Researcher: A glutamate on a strand of the target sits where the heavy and light chains of an antibody Fv meet. The target is the tRNA-binding domain of the phenylalanine--tRNA ligase beta subunit from Xanthomonas axonopodis pv. citri.

Target: GESLGQVVVARIVEAVRHPEADRLQVCSVDAGQGELMQIVCGAPNARAGLVAPLALVGAKIGELTITAAKLRGVASNGMLCSAKELGLDSDASGLFELPDDAPVGQALA

Starting Fv: VH: QVQLQESGPGLVKPSETLSLTCTVSGFSFKRNTWHWVRQAPGKGLEWLGVILASGIANYNTPFTSRLTISVDTSKNQFSLKLSSVTAADTAVYYCARSMEGALDHWGQGTLVTVSS VL: EIVLTQSPDFQSVTPKEKVTITCRASQSVYKLLHWYQQKPDQSPKLLIKHATTLESGIPSRFSGSGSGTDFTLTINSLEAEDAATYYCQQSDSTPRTFGQGTKLEIK

Folding the sequences together gives this model.
């Protein structure tokens, strides 16, 4: 729908461990928005080089509206998404992996 | 050209704090991650830690209690402080830039000797 | 922590021959494996990034292959200037880790 127009193809450029939460990573993400974006992510498959959907601030994912937030004290400016979060299937085990050559910055909807 | 330059004292007494600064020029500081790596004489490379421009840092496990990496984005600098040093901390210390995980630019390295 | 094991530790080689160096990771690092060359008294220099991608300015006689746990650096037609120590490094996990190094010398 309209809310998925703020979900874009993104590439994780770098991922480091969250200093206060072992199950979270702090990702630097290229979403075609000029500057790299900092996204905190708990998905087990998050890694540098992965192409995945990124919900920008303001996107509506189900009942959730994505906001700029701090997660355990670290800023996160969007949400990397699973297939379930996008309504594409029932899989929420990790981020929805897009093809390596998917066009970074392009809207999914 | 992107350049990284380590600076700081080359001699540090045991039990004191080793302090180094890396000055980055010719490059946007916010687009990359910034690393410290050391090499003891005749030994291999040892990763110490990484810092983002936001100040988020990770440290190699043996150093979590003694190592602090910090950043000053207004000066395009990041720094290392290693407390309670011993002779085992004698090494060449390198700063390096990472792009997508690869350390594609390195400083020339600075030897720090821990000795009385 | 991911352990990277290189083989061999040392190799004495004749110019113009093909050289193969391996790096085995204790668990999958996907393609987040990079190769460096270090000559005496110099900083390491990136040769290959992401297992297979040749860094700009590196001679085409260098190549990389592999993914997951098993990786190879190949030097086709070794030159005298290639005498150096070679390291693999993974960037998949914290801490980042290096292999123990492979020293190449010219016969």
């Amino acid at each position: 729908g309209e809310s998925l127009g703020q979900v874009v193809v993104a590439r994780i450029v770098e991922a480091v461990r969250h200093p206060e939460a072992d199950r979270l990573q702090v990702c630097s993400v290229d979403a075609g928005q000029g500057e790299l974006m900092q996204i905190v992510c708990g998905a087990p498959n998050a890694r540098a080089g992965l192409v995945a959907p990124l919900a920008l601030v303001g996107a509506k994912i189900g009942e959730l509206t994505i906001t700029a937030a701090k997660l355990r004290g670290v800023a996160s400016n969007g949400m990397l998404c699973s297939a379930k979060e996008l309504g594409l299937d029932s899989d929420a085990s990790g981020l929805f992996e897009l093809p390596d050559d998917a066009p970074v910055g392009q809207a999914l909807a | 050209q992107v350049q990284l330059q380590e600076s700081g004292p080359g001699l540090v007494k045991p039990s004191e704090t080793l302090s180094l600064t890396c000055t980055v020029s010719g490059f946007s500081f916010k687009r990359n991650t910034w690393h410290w790596v050391r090499q003891a004489p005749g030994k291999g490379l040892e990763w110490l830690g990484v810092i983002l421009a936001s100040g988020i840092a990770n440290y190699n496990t043996p150093f979590t209690s003694r190592l602090t990496i910090s950043v000053d984005t207004s000066k395009n600098q990041f720094s290392l402080k290693l407390s309670s040093v011993t002779a085992a901390d004698t090494a060449v210390y390198y700063c390096a830039r990472s792009m997508e995980g690869a350390l594609d630019h390195w400083g020339q390295g600075t030897l720090v000797t821990v000795s009385s | 922590e991911i352990v990277l094991t290189q083989s061999p530790d040392f190799q004495s080689v004749t110019p113009k021959e093909k050289v193969t160096i391996t790096c085995r990771a204790s668990q999958s690092v996907y393609k987040l494996l990079h190769w460096y060359q270090q000559k005496p008294d110099q900083s390491p220099k990136l040769l290959i990034k992401h297992a297979t991608t040749l860094e700009s300015g590196i001679p085409s006689r260098f190549s990389g292959s592999g993914s997951g746990t098993d990786f190879t650096l190949t030097i086709n037609s070794l030159e005298a200037e290639d005498a150096a120590t070679y390291y693999c490094q993974q960037s998949d996990s914290t801490p980042r880790t290096f292999g123990q190094g492979t020293k190449l010398e010219i016969k």

Modeller: That is Glu14, held by a salt bridge from light Arg96 and hydrogen bonds from heavy Thr33, heavy Ser98 and the heavy Gly101 backbone. All structures and binding effects here are computed, not measured. Numbering is sequential along each chain, and residues not marked heavy or light belong to the target. The parent is the best design so far.

Researcher: What is the expected outcome of light Tyr30→Arg?

Modeller: Probably unchanged binding, so the parent stays. Both side chains rest against Arg47, but arginine brings like charges together. A new salt bridge from heavy Arg31 to Asp30 may offset that.

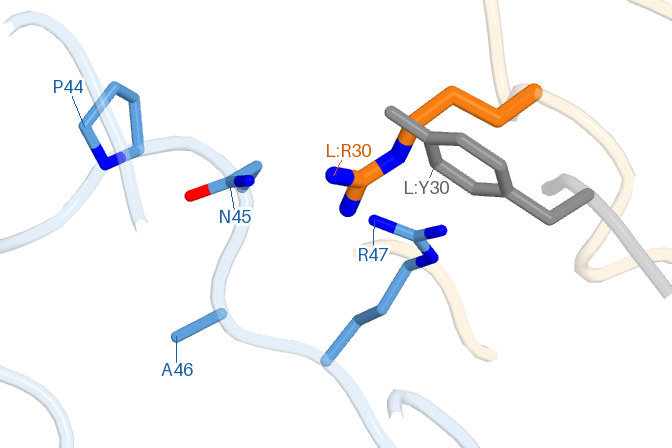
Light Tyr30→Arg near Pro44 and Arg47, with the old side chain gray, the new one orange and target residues blue. These views use one predicted model apiece and draw its polar contacts as dashes; a bond that most other predictions lack is treated as absent in the text.

Researcher: Is heavy Glu100→Thr stronger, weaker or no different?

Modeller: Weaker, by prediction. Glutamate lies against Val13, which the shorter threonine only grazes. Hydrogen bonds to Gly34 and Gln38 also disappear elsewhere.

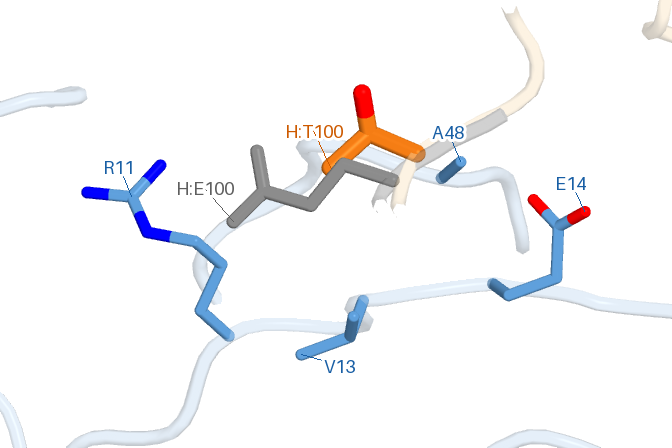
Heavy Glu100→Thr with Arg11, Val13, Glu14 and Ala48.

Researcher: Does heavy Asn58→Val enhance binding?

Modeller: No, predicted binding falls. Asparagine hydrogen-bonds to the Arg17 backbone. Valine touches Val16 instead, but its side chain cannot make that bond, which probably explains the loss.

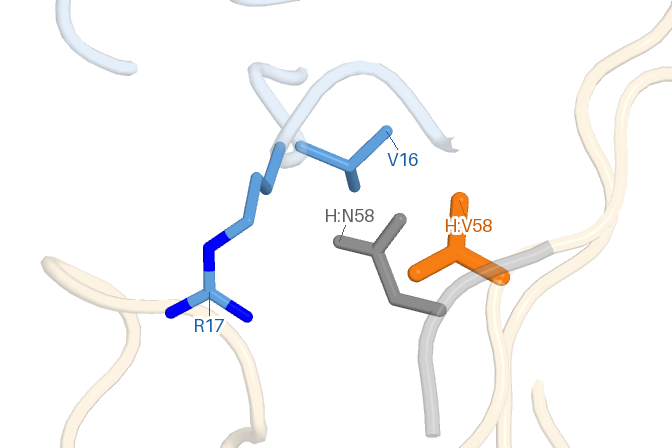
Heavy Asn58→Val with Val16 and Arg17.

Researcher: What should we expect from heavy Ser54→Thr with heavy Gly101→Ser?

Modeller: Probably slightly improved binding, and this candidate becomes the parent. Threonine keeps the hydrogen bond to Gln38 and, with its extra methyl, also packs against it. The new serine retains glycine's backbone bond to Glu14. The added packing may help, but neither mutation is tested alone.

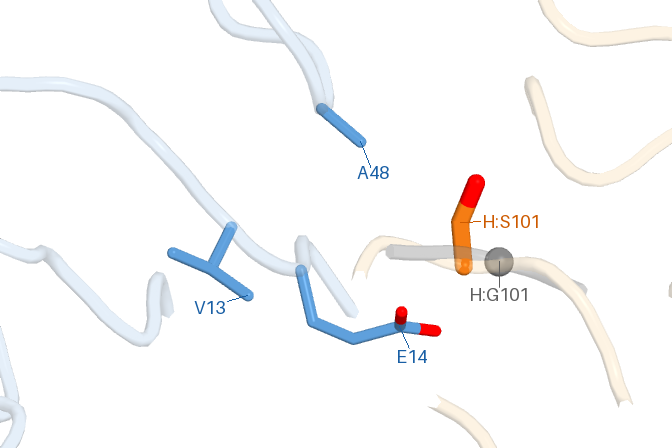
Heavy Gly101→Ser with Val13, Glu14 and Ala48.

Researcher: How would you sort heavy Met99→Pro with light Tyr30→Asp?

Modeller: As a far weaker predicted binder. Aspartate trades tyrosine's packing for a salt bridge with Arg47, and proline brushes Val13 where methionine has no stable contact. However, heavy Ser98 and heavy Ser101 lose their bonds to Glu14. Proline may distort their loop, though the two mutations' effects cannot be separated.

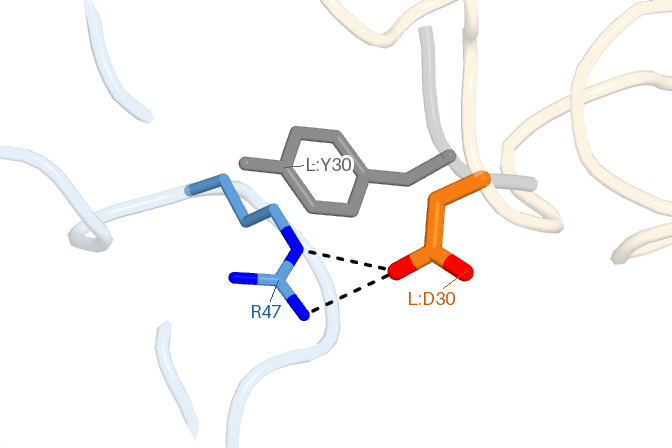
Light Tyr30→Asp with Arg47.

Researcher: Does heavy Thr33→Tyr improve binding?

Modeller: No, modelled binding drops sharply. Threonine fits against Glu14, whereas the tyrosine candidate has no reliable placement. The ring is probably too large for that crowded spot.

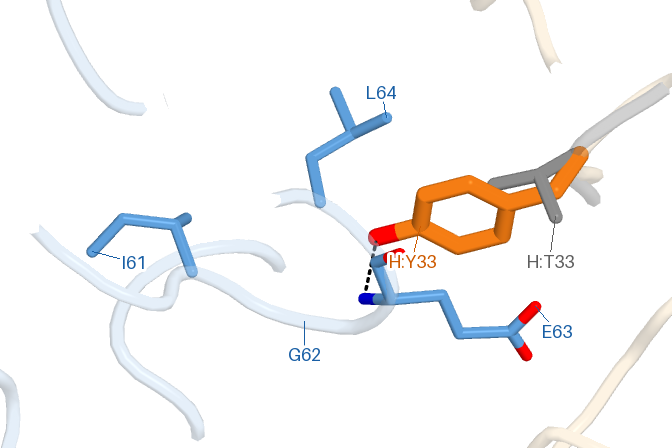
Heavy Thr33→Tyr, with the old binder laid onto the new pose, near Ile61, Gly62, Glu63 and Leu64.

Researcher: What is expected of light Tyr30→Arg on the current parent?

Modeller: Probably diminished binding. Arginine again takes tyrosine's place against the like-charged Arg47, and this time light Arg96 loses its bond to the Ala15 backbone. A mutation tolerated in one parent can apparently cost something in another.

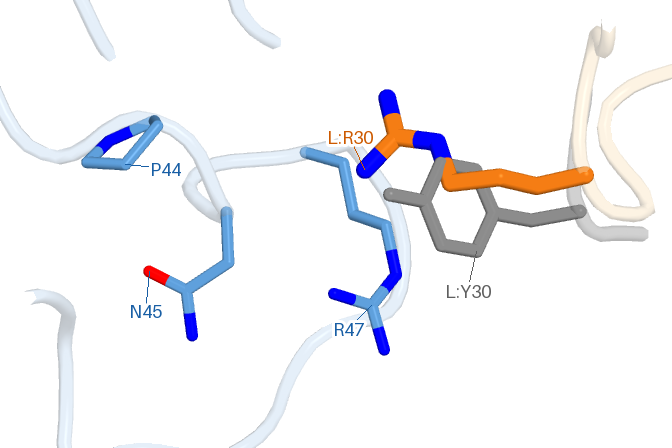
Light Tyr30→Arg with Pro44, Asn45 and Arg47.

Researcher: Stronger, weaker or unchanged for heavy Asn58→Trp with heavy Glu100→Tyr?

Modeller: Much weaker in the prediction. In the parent, the asparagine touches Val16 and bonds to the Arg17 backbone, while the glutamate meets Val13. With both aromatics, the binding arrangement is uncertain, so contacts cannot tell us which is responsible.

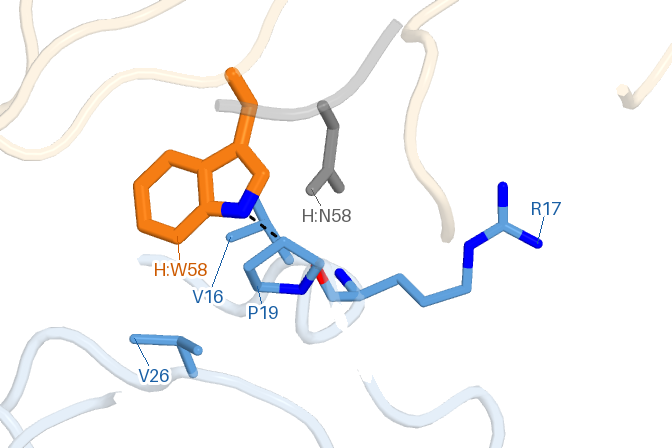
Heavy Asn58→Trp with Val16, Arg17, Pro19 and Val26.

Researcher: Does heavy Ile56→Tyr enhance binding?

Modeller: No, predicted binding is about the same, and the parent stays. Isoleucine covers Pro19 and Val74. Tyrosine adds Val16, Val26 and a hydrogen bond to the Arg17 backbone. Losses elsewhere, or the cost of burying a hydroxyl, may cancel the gain.

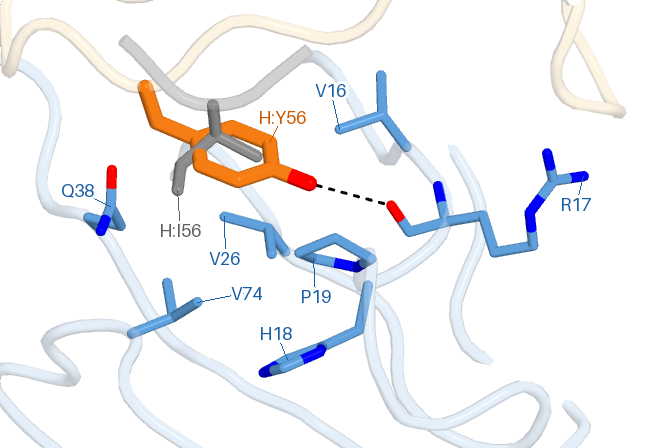
Heavy Ile56→Tyr with Val16, Arg17, Pro19, Val26 and Val74.

Researcher: What is the likely outcome of heavy Ile56→Trp?

Modeller: Probably improved binding, making this the new parent. Tryptophan extends the contact from Pro19 and Val74 to Val16 and Val26, and heavy Lys30 gains a backbone bond to Leu36. Tyrosine reaches the same residues with similar changes elsewhere, so contacts alone do not explain the difference. The larger indole may fill this hydrophobic patch better.

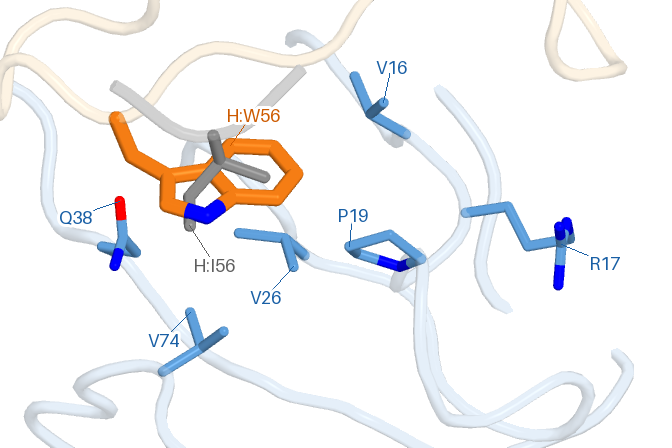
Heavy Ile56→Trp with Val16, Pro19, Val26 and Val74.

Researcher: Where does heavy Arg31→Trp fall?

Modeller: Among the far weaker predicted binders. Tryptophan keeps arginine's bond to the Gly34 backbone and spreads onto Asp30, Glu35 and Leu36. But heavy Lys30 loses its backbone bond to Leu36, and heavy Trp56 leaves Pro19. The rigid ring may be displacing other parts of the interface.

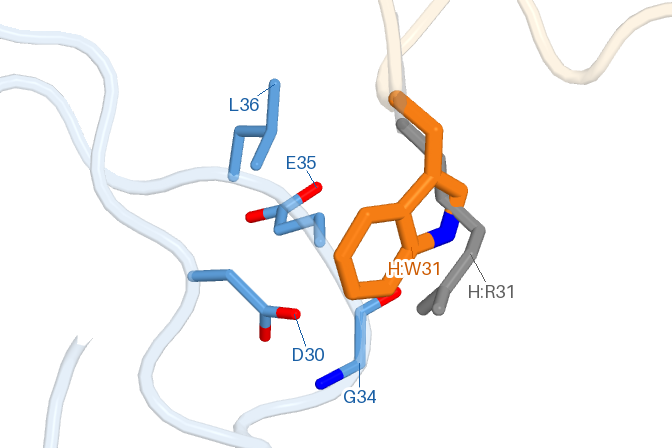
Heavy Arg31→Trp with Asp30, Gly34, Glu35 and Leu36.

Researcher: Does heavy Arg31→Ile with light Arg96→Lys strengthen binding?

Modeller: No, computed binding is greatly reduced, with no trustworthy pose. In the parent, heavy Arg31 bonds to Gly34, and light Arg96 engages both Glu14 and the Ala15 backbone. Lysine keeps the charge but may be unable to span those partners, although either mutation could be responsible.

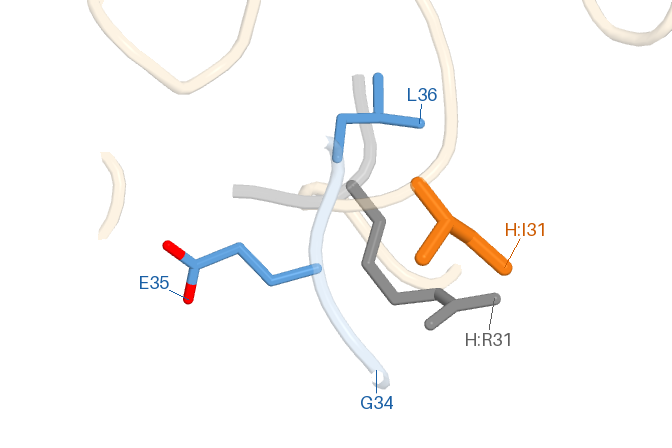
Heavy Arg31→Ile with Gly34, Glu35 and Leu36.

Researcher: What do you expect from heavy Arg31→Ile with heavy Thr54→Leu?

Modeller: Probably much diminished binding, again without a dependable structure. The parent's residues hydrogen-bond to Gly34 and Gln38, and leucine has no hydroxyl to offer Gln38. Isoleucine is shared with the previous candidate, which makes it suspect, but it is never tested alone.

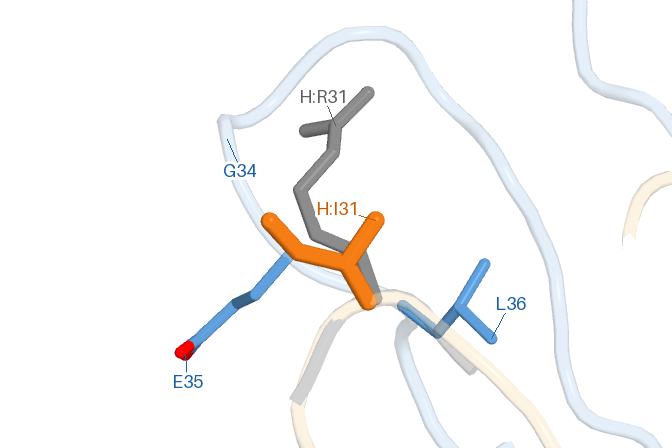
Heavy Arg31→Ile beside Gly34, Glu35 and Leu36.

Researcher: Is heavy Trp56→Phe with light Tyr30→Gly stronger, weaker or the same?

Modeller: Weaker, as modelled. Phenylalanine touches the same hydrophobic residues as tryptophan with a smaller ring, while glycine gives up tyrosine's glancing contact with Arg47. Either loss of surface could matter.

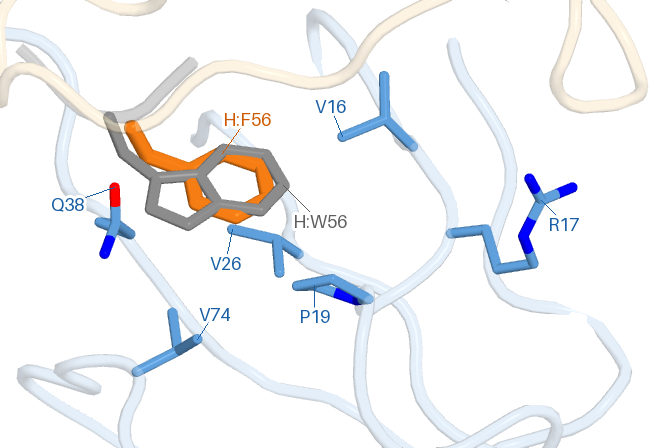
Heavy Trp56→Phe with Val16, Pro19, Val26 and Val74.

Researcher: Does heavy Asn32→Met enhance binding?

Modeller: No, expected binding is essentially unaltered, so the parent is kept. Both side chains merely skim Leu36, which suggests that neither contributes much directly.

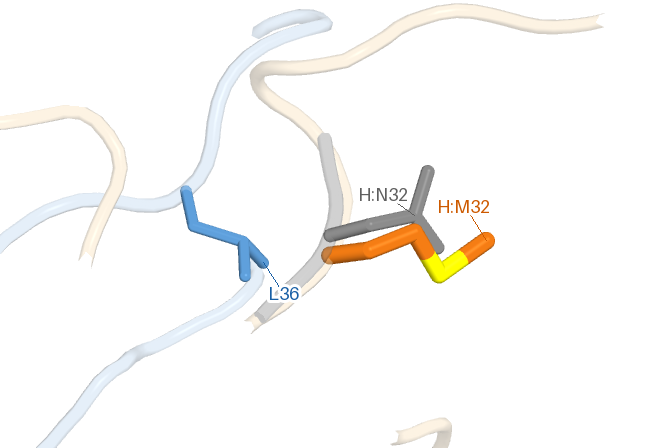
Heavy Asn32→Met with Leu36.

Researcher: What is the expected outcome of heavy Thr33→Val?

Modeller: Probably improved binding, and this candidate becomes the parent. Valine keeps threonine's shape and its packing against Glu14 but gives up the hydrogen bond. With heavy Ser98 and light Arg96 still serving Glu14, the hydroxyl may be dispensable. Heavy Lys30 gains a salt bridge to Glu35, but that also appears in weaker candidates, so the contacts do not fully explain the gain.

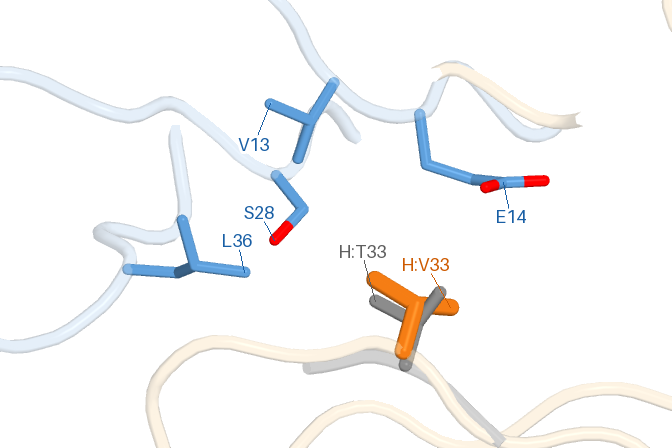
Heavy Thr33→Val with Val13, Glu14, Ser28 and Leu36.

Researcher: How would you classify light Thr94→Trp?

Modeller: As a far weaker predicted binder. Threonine nestles against Val16 and Arg17 and bonds to the Arg17 backbone. The tryptophan candidate cannot be placed confidently, perhaps because the ring has no room there.

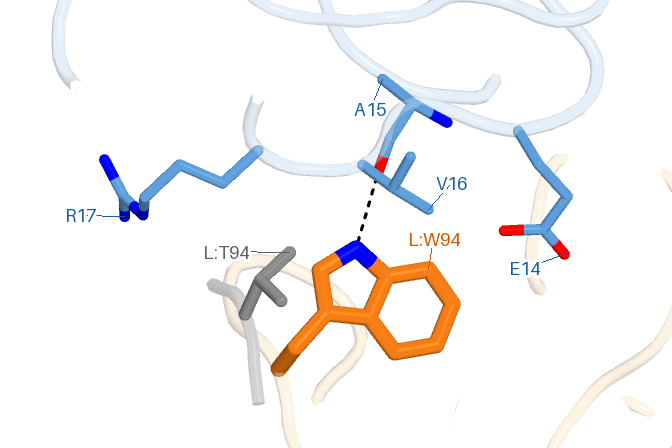
Light Thr94→Trp with Glu14, Ala15, Val16 and Arg17.

Researcher: Does heavy Arg31→Ser improve binding?

Modeller: No, predicted binding hardly changes, and the parent stays. Serine loses arginine's packing against Gly34 but keeps the bond to its backbone, so neither length nor positive charge seems essential here.

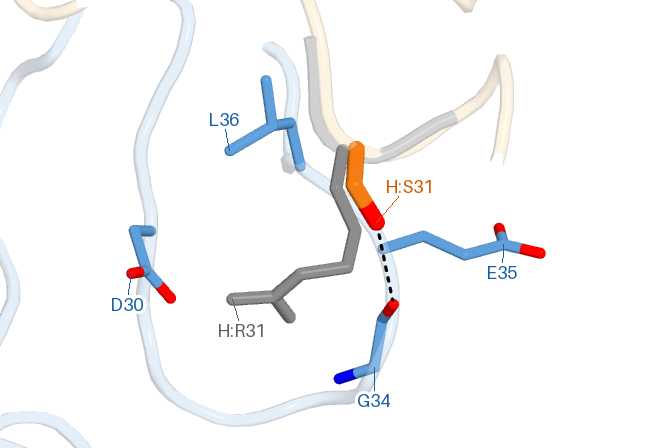
Heavy Arg31→Ser with Asp30, Gly34, Glu35 and Leu36.

Researcher: Which design is best overall?

Modeller: The one carrying heavy Thr33→Val, heavy Ser54→Thr, heavy Ile56→Trp and heavy Gly101→Ser. It is predicted to bind far better than the start, with a confidently modelled interface.

Final Fv: VH: QVQLQESGPGLVKPSETLSLTCTVSGFSFKRNVWHWVRQAPGKGLEWLGVILATGWANYNTPFTSRLTISVDTSKNQFSLKLSSVTAADTAVYYCARSMESALDHWGQGTLVTVSS VL: EIVLTQSPDFQSVTPKEKVTITCRASQSVYKLLHWYQQKPDQSPKLLIKHATTLESGIPSRFSGSGSGTDFTLTINSLEAEDAATYYCQQSDSTPRTFGQGTKLEIK

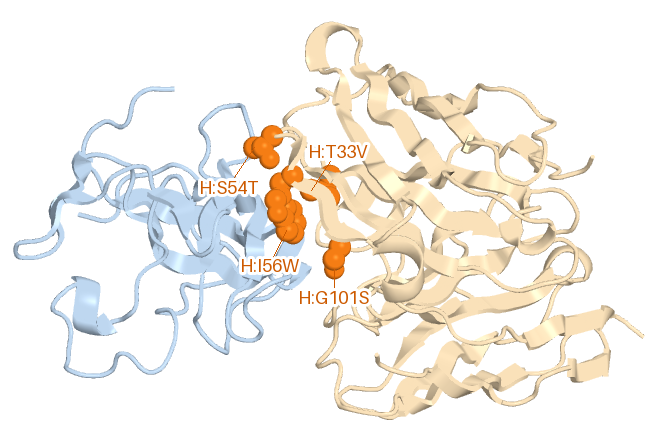
The whole final complex, with the target pale blue, the binder pale orange and side chains that differ from the start as orange spheres.

Researcher: What does this target want from a binder?

Modeller: The predictions favor a broad hydrophobic ring, heavy Trp56, over Val16, Pro19, Val26 and Val74. Around Glu14, they favor compact heavy Val33 alongside the hydroxyl of heavy Ser98 and the charge of light Arg96. Small polar side chains supply other hydrogen bonds: heavy Asn58 and light Thr94 to the Arg17 backbone, and heavy Thr54 to Gln38. The final model also has salt bridges from heavy Lys30 to Glu35, heavy Glu100 to Arg11 and light Asp92 to Arg47, though their individual worth is untested.

Heavy position 31 accepts arginine or serine against the Gly34 backbone. The predictions argue against large aromatics there, at heavy position 33 and at light position 94. They also disfavor valine at heavy position 58 and threonine at heavy position 100, and show no benefit from an arginine facing Arg47.